The starting design is a nanobody (VHH) of 126 residues, modelled against an XRE family transcriptional regulator. Every structure and effect reported here comes from a computed prediction of the interface, not from measurement.

Target: MKFATWLRRKRESLSYTQAFVAKNLGVTRQAIVRWENANTRPNYEMLLRLLDFYGCSNDEILEFLNTIRI

Starting design: QVQLQESGGGLVQAGGSLRLSCAASGGDDPLILMAWFRQAPGKAREFAAGIHVKAGRTDYEDSVKGRFTISRDNAKNTMYLQMNSLKPEDTAVYYCAALTVGRFMRLGSEDTYNYWGKGTQVTVSS

Modelled complex:
């Protein structure tokens, strides 16, 4: 659940729509919705592309990883 | 379509400074990335510095780290490259590049960018 909220907040901080992100990653808008609602999870390769697309720094990637650590 | 206009190039003595500008205009799609590439005589064009427009993350080629600073004025859709402590090996044509909508690649990869300026000459004399 924490990772889904983190992804949504990161997208919103950039003022990107779900449709814009989906277009640039080659996925459906509904895939973005499902990730941000914790209904499904992106696979490892898609997650890396998503974090790079959002321009995440190394520190932000560590912050993200800590959201999925117990 | 996006149009990119560089300015600020010129002749400068070693140890000096220049500030390059790249104004982006046109196109309906948001800018995702902007970057400076440079091509020295007889060499391949290479990445110098880049910025993720919304996130503000920057990255630099190792040979320019600490001397060059990329920045952006979002209100003016203009990217800058502040070049300090210039060396003769910095002599090159400097190209502005941008990515809008498209398949995302790496910040430092030339193939990432779908728009290019005409370039501006920077010459650093010894």
């Amino acid at each position: 659940m924490k990772f889904a909220t983190w992804l949504r907040r990161k997208r919103e901080s950039l003022s990107y729509t779900q449709a814009f992100v989906a277009k640039n990653l080659g996925v459906t808008r509904q895939a973005i919705v499902r990730w941000e609602n914790a209904n499904t999870r992106p696979n490892y390769e898609m997650l890396l592309r998503l974090l790079d697309f959002y321009g995440c720094s190394n520190d932000e990637i560590l912050e993200f990883l800590n959201t999925i650590r117990i | 379509q996006v149009q990119l206009q560089e300015s600020g190039g010129g002749l400068v003595q070693a140890g000096g400074s220049l500030r390059l500008s790249c104004a982006a205009s046109g196109g309906d799609d948001p800018l995702i990335l902007m970057a400076w590439f440079r091509q020295a005589p007889g060499k391949a064009r290479e990445f110098a510095a880049g910025i993720h427009v919304k996130a503000g993350r920057t990255d630099y080629e190792d040979s320019v780290k600490g001397r060059f600073t990329i920045s952006r004025d979002n209100a003016k859709n203009t990217m800058y490259l502040q070049m300090n402590s210039l060396k003769p090996e910095d002599t090159a044509v400097y190209y502005c590049a941008a990515l809008t909508v498209g398949r995302f690649m790496r910040l430092g990869s030339e193939d990432t960018y779908n728009y290019w300026g005409k370039g501006t000459q920077v010459t650093v004399s010894s």

Numbering runs sequentially along each chain and follows no antibody scheme. In the binder's CDR1, Pro30 and Ile32 lie against target Phe20, and Ile32 also meets Phe53. In CDR2, His52, Ala55 and Arg57 line the target stretch from Phe53 to Ser57, where a helix gives way to a loop, while Lys54 rests on target Tyr16. In CDR3, Val101 and Gly102 meet target Lys23 and Asn24, and Phe104 covers target Asp52 and Phe53.

## Step 1: p.Ala55Asp + p.Gly102Ser

Binder Ala55 sits against target Gly55, and the Gly102 backbone hydrogen-bonds to target Asn24. Computed binding goes down sharply from the starting design. No reliable pose emerges. Both small residues may occupy tight spaces, but their effects cannot be separated here.

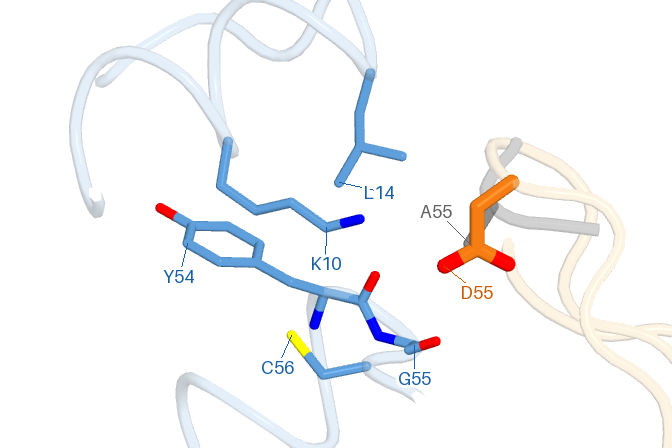
The p.Ala55Asp change laid onto the earlier pose near target Lys10, Leu14 and Gly55, with the old side chain gray, the new one orange and target residues blue. Throughout, dashed lines are the polar contacts of just the one model drawn; the description keeps to bonds found in a majority of the models.

## Step 2: p.Ile32Lys + p.Phe104Leu

Binder Ile32 touches target Phe20 and Phe53, while Phe104 touches target Asp52 and Phe53. The pair is predicted to be very harmful, and the binder cannot be placed with confidence. A charge beside aromatic rings and the loss of a ring at 104 are both plausible costs.

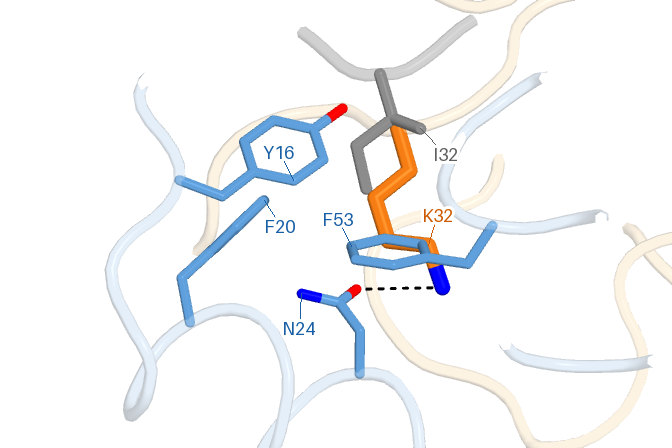
The p.Ile32Lys change near target Tyr16, Phe20, Asn24 and Phe53.

## Step 3: p.Lys54Arg + p.Phe104Tyr

Binder Lys54 rests on target Tyr16, and Phe104 on target Asp52 and Phe53. Together the changes are expected to enhance affinity, and both enter the running best.

Arg54 reaches target Leu14 as well as Tyr16. Tyr104 hydrogen-bonds to target Glu45 and lies against Arg49. Nearby, the binder's Arg103 backbone bonds to target Arg49, Met105 meets target Phe53, and Arg106 forms a salt bridge with target Asp52. The added hydroxyl may help CDR3 settle on this charged surface, though either change could supply the gain.

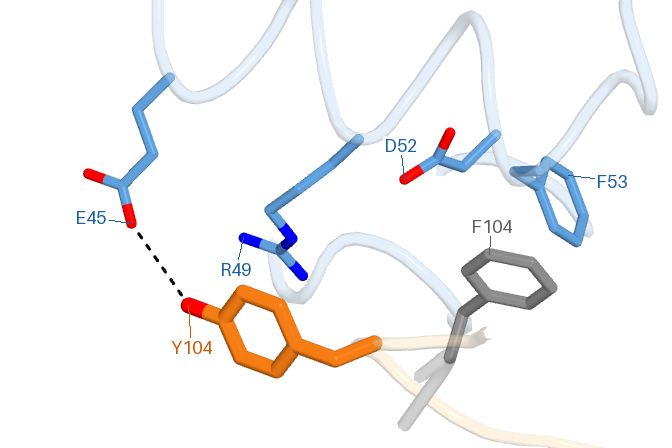
The p.Phe104Tyr change with target Glu45, Arg49, Asp52 and Phe53.

## Step 4: p.Ala55Glu

Binder Ala55, which contacts target Gly55, now changes alone. Computed binding goes down steeply, leaving no trustworthy pose. Glycine lets a partner approach its backbone closely, so a long, charged side chain probably lacks room.

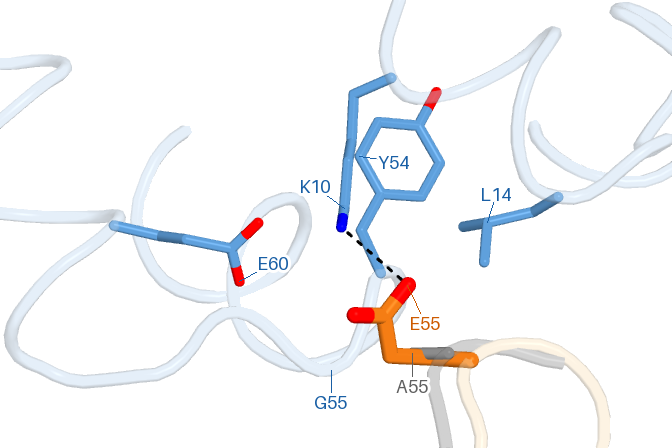
The p.Ala55Glu change near target Lys10, Tyr54, Gly55 and Glu60.

## Step 5: p.Ile32Val

Binder Ile32 lies against target Phe20 and Phe53. Trimming it by one carbon is predicted to be helpful, and Val32 is carried forward. Valine keeps both aromatic partners, and binder Val101 gains contact with target Asn24. The smaller branched side chain may let neighbouring loops sit closer.

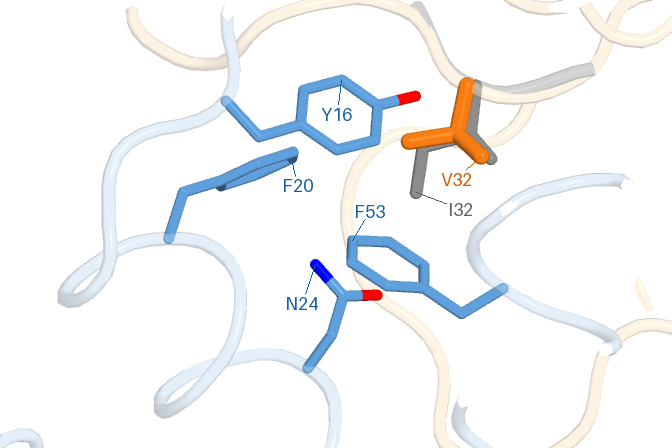
The p.Ile32Val change beside target Phe20 and Phe53.

## Step 6: p.Ala55Phe

An aromatic side chain replaces the binder methyl that touches target Gly55. This is expected to reduce affinity greatly. The complex has no dependable arrangement. Since hydrophobic phenylalanine fares like glutamate, size is a likelier obstacle than charge alone.

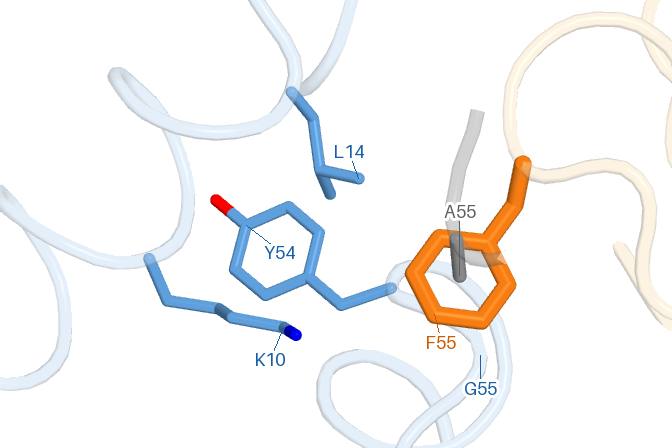
The p.Ala55Phe change near target Lys10, Leu14, Tyr54 and Gly55.

## Step 7: p.Val32Leu + p.Arg54Gly

Binder Val32 touches target Phe20 and Phe53. Arg54 lies along target Leu14 and Tyr16 and hydrogen-bonds to the backbone of Leu14 and Ser15. Computed binding goes down markedly.

Leu32 keeps both aromatic partners, but Gly54 only grazes the target. Binder Asp29 loses its contact with target Phe20 and its salt bridge to Lys23, and Val101 also leaves Lys23. Removing arginine's grip is a likely cost, although leucine's shape may also displace CDR1.

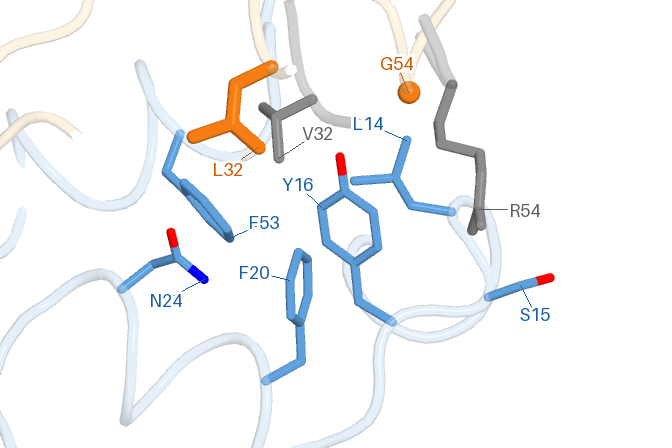
The changes p.Val32Leu + p.Arg54Gly with target Leu14, Ser15, Tyr16, Phe20 and Phe53.

## Step 8: p.Val101Phe + p.Gly102Pro

Binder Val101 contacts target Lys23 and Asn24, and the Gly102 backbone bonds to Asn24. The combination is predicted to be strongly harmful. No convincing pose remains. Proline restricts the backbone and lacks an amide hydrogen, while phenylalanine adds bulk, so either could unseat the loop.

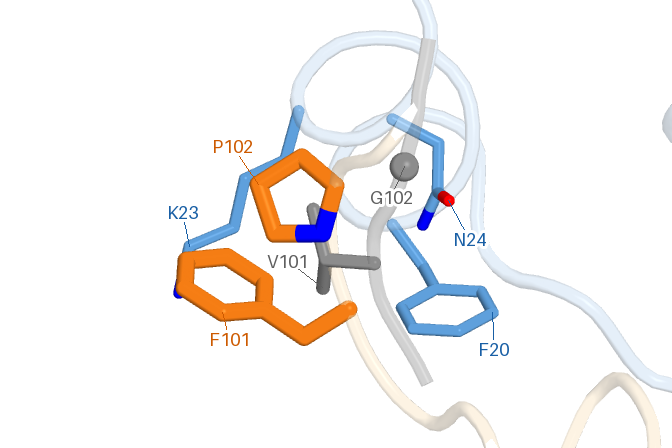
The changes p.Val101Phe + p.Gly102Pro near target Phe20, Lys23 and Asn24.

## Step 9: p.Arg54Gln + p.Thr100Ile

Binder Arg54 holds the target's Leu14 to Tyr16 segment, whereas Thr100 only brushes target Phe20 and Asn24. These changes are expected to reduce affinity substantially. Gln54 still touches Leu14 and Tyr16 but lacks arginine's hydrogen bonds to the backbone. That loss may outweigh a new bond from the Ile100 backbone to target Asn24.

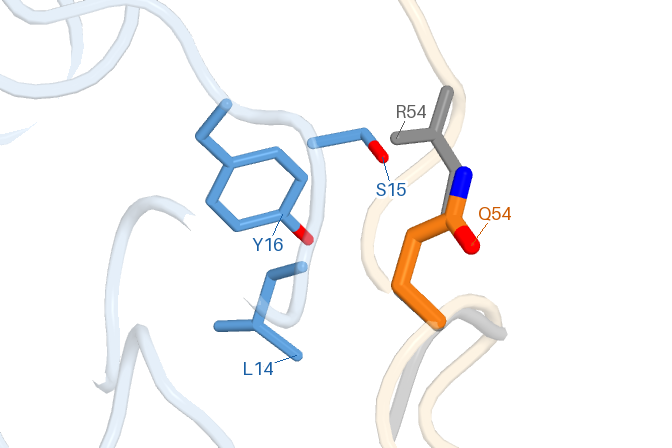
The p.Arg54Gln change beside target Leu14, Ser15 and Tyr16.

## Step 10: p.His52Tyr + p.Tyr104Gly

Binder His52 hydrogen-bonds to the backbone of target Phe53 and rests on Tyr54 and Gly55. Tyr104 engages target Glu45 and Arg49. Computed binding goes down.

Tyr52 retains only Gly55, and Gly104 has no lasting contact. Binder Val101 also parts from target Asn24, and the Arg103 backbone from target Arg49. Both sites shed interactions, so both may contribute.

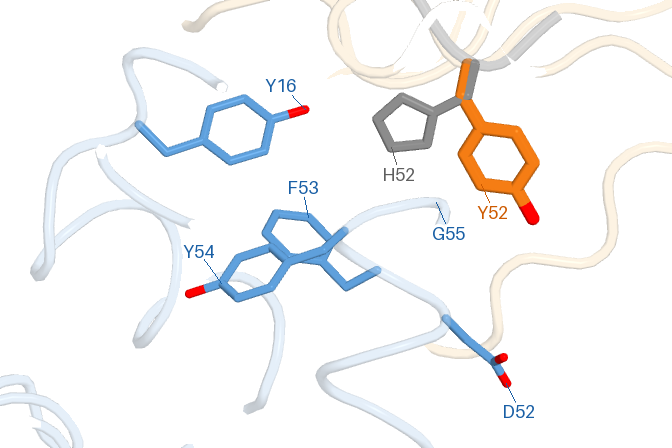
The p.His52Tyr change with target Phe53, Tyr54 and Gly55.

## Step 11: p.Val101His

Binder Val101 sits against target Lys23 and Asn24. Histidine here is predicted to be harmful. It keeps Lys23 but trades Asn24 for target Phe20. Compact, nonpolar valine probably fits this helix surface better than a polar ring.

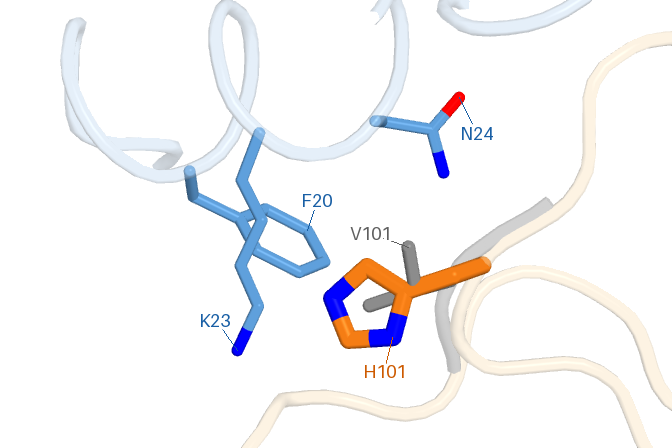
The p.Val101His change beside target Phe20, Lys23 and Asn24.

## Step 12: p.His52Gln

Binder His52 combines a bond to the target Phe53 backbone with close contact to Tyr54 and Gly55. With glutamine, computed binding goes down a long way. Gln52 bonds to the backbone of target Asp52 and Phe53 but no longer lies against Tyr54 and Gly55. Hydrogen bonding apparently cannot replace the fit of the small, flat ring.

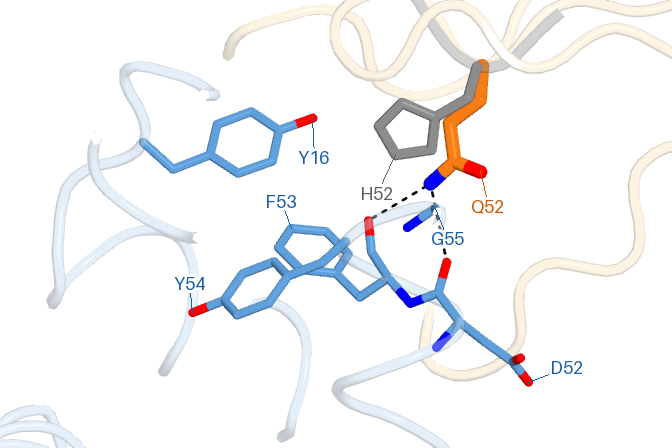
The p.His52Gln change with target Asp52, Phe53, Tyr54 and Gly55.

## Step 13: p.Arg54Asn + p.Arg57Lys

Binder Arg54 engages target Leu14, Ser15 and Tyr16, while Arg57 touches target Ser57 in the running best. The pair is expected to reduce affinity severely.

Asn54 keeps its interactions with Leu14 and Tyr16 but loses the Ser15 bond. Lys57 moves to target Gly55, and binder Tyr104 loses its bond to target Glu45. Arginine's reach and broad hydrogen-bonding tip may matter at either position.

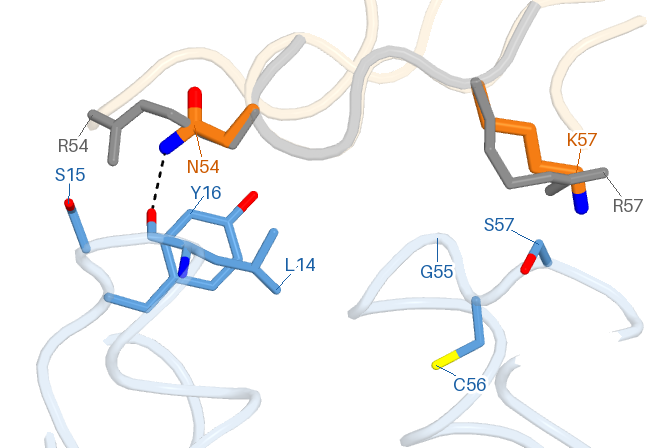
The changes p.Arg54Asn + p.Arg57Lys with target Leu14 to Tyr16 and Gly55 to Ser57.

## Step 14: p.Leu99Pro + p.Gly108Ser

Neither Leu99 nor Gly108, both in the binder's CDR3, touches the target consistently. Computed binding goes up, and both changes join the running best.

The new residues make no stable contact either, so direct contacts do not explain the gain. Binder Arg54 loses its bond to target Ser15. Binder Arg103 loses its backbone bond to target Arg49, but their positive charges also move apart. Less repulsion or a stiffer CDR3 might be responsible.

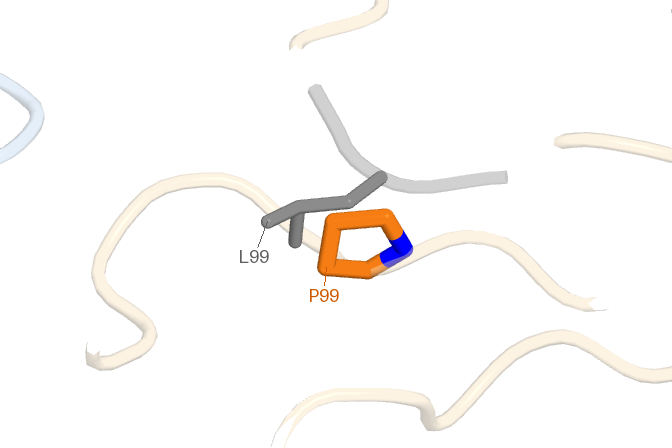
The p.Leu99Pro change, with no target residue near enough to draw.

## Step 15: p.Pro30Glu + p.Tyr104Phe

Binder Pro30 rests on target Phe20, and Tyr104 on target Arg49. Changing both is predicted to be harmful.

Glu30 still meets Phe20, and Phe104 touches target Glu45 and Arg49. Binder Asp29 adds contact with target Lys23, and the Gly102 backbone gains bonds to target Asn24 and Arg49. These contacts do not account for the decline, which may reflect losing proline's rigidity or tyrosine's hydroxyl.

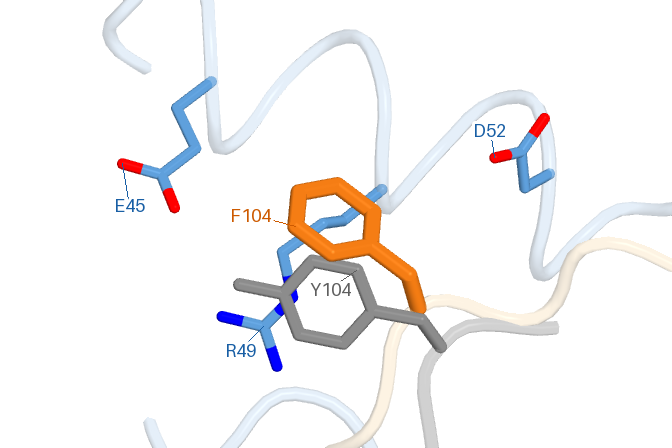
The p.Tyr104Phe change near target Glu45, Arg49 and Asp52.

## Step 16: p.Asp29Glu + p.Arg106Gln

Binder Asp29 touches target Phe20 and forms a salt bridge with Lys23, while Arg106 pairs with target Asp52. The changes are expected to reduce affinity.

Glu29 preserves aspartate's interactions and also lies along Lys23, and binder Arg57 gains a bond to the target Gly55 backbone. Gln106, however, hardly reaches Asp52, making that lost charge pair the likelier cause.

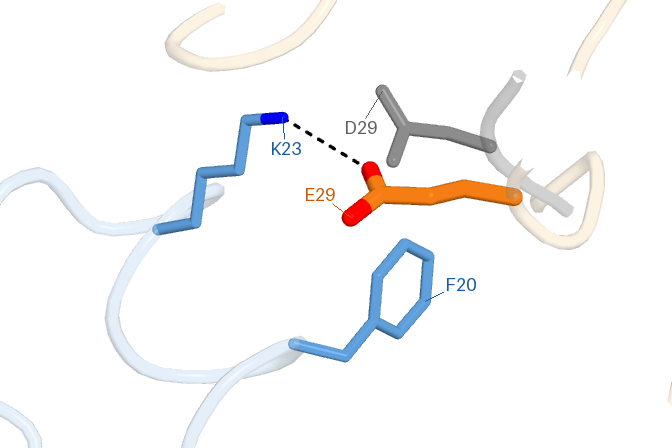
The p.Asp29Glu change beside target Phe20 and Lys23.

## Step 17: p.Gly102Tyr

Binder Gly102 hydrogen-bonds through its backbone to target Asn24. With tyrosine, computed binding goes down sharply. The bond survives and the ring reaches target Phe53, but binder Val101 loses target Lys23. Every variant replacing Gly102 fares much worse, suggesting that the loop relies on glycine's size or flexibility.

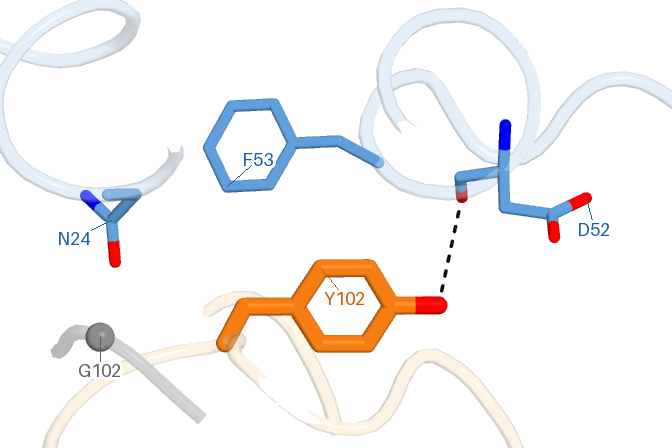
The p.Gly102Tyr change near target Asn24, Asp52 and Phe53, with the old binder laid onto the new pose.

## The resulting design and what the target wants

The overall best is the design from step 14, carrying p.Ile32Val + p.Lys54Arg + p.Leu99Pro + p.Phe104Tyr + p.Gly108Ser. Its computed binding is far better than the starting design's, and its interface is predicted with confidence.

Final design: QVQLQESGGGLVQAGGSLRLSCAASGGDDPLVLMAWFRQAPGKAREFAAGIHVRAGRTDYEDSVKGRFTISRDNAKNTMYLQMNSLKPEDTAVYYCAAPTVGRYMRLSSEDTYNYWGKGTQVTVSS

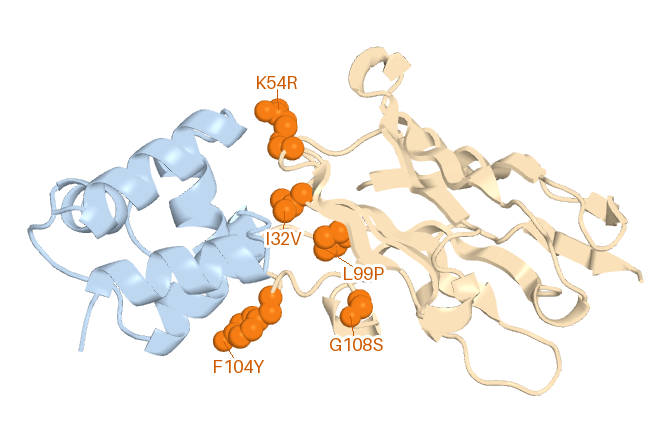
The whole final complex, with the target pale blue, the binder pale orange and side chains that differ from the start as orange spheres.

The predictions favor nonpolar cover for target Phe20 and Phe53, supplied by binder Pro30, Val32 and Met105, with valine preferred to isoleucine at 32. Complementary charges flank this patch: binder Asp29 faces target Lys23, and binder Arg106 faces target Asp52.

In CDR2, they favor side chains that fit the target's backbone: a histidine ring at 52, a small alanine at 55, and arginines at 54 and 57 bonding to target Leu14 and Cys56. In CDR3, they favor compact Val101 and Gly102 against target Lys23 and Asn24, Tyr104 against target Arg49, and Pro99 with Ser108 as possible support for the loop. Only binder positions 32, 52, 55, 101 and 102 are changed alone, so the other preferences are less certain.

The predictions argue against bulk at binder positions 55 and 102, glutamine at 52 and histidine at 101. More tentatively, they disfavor a charge at 32, a shorter side chain at 54 and loss of the positive charge at 106.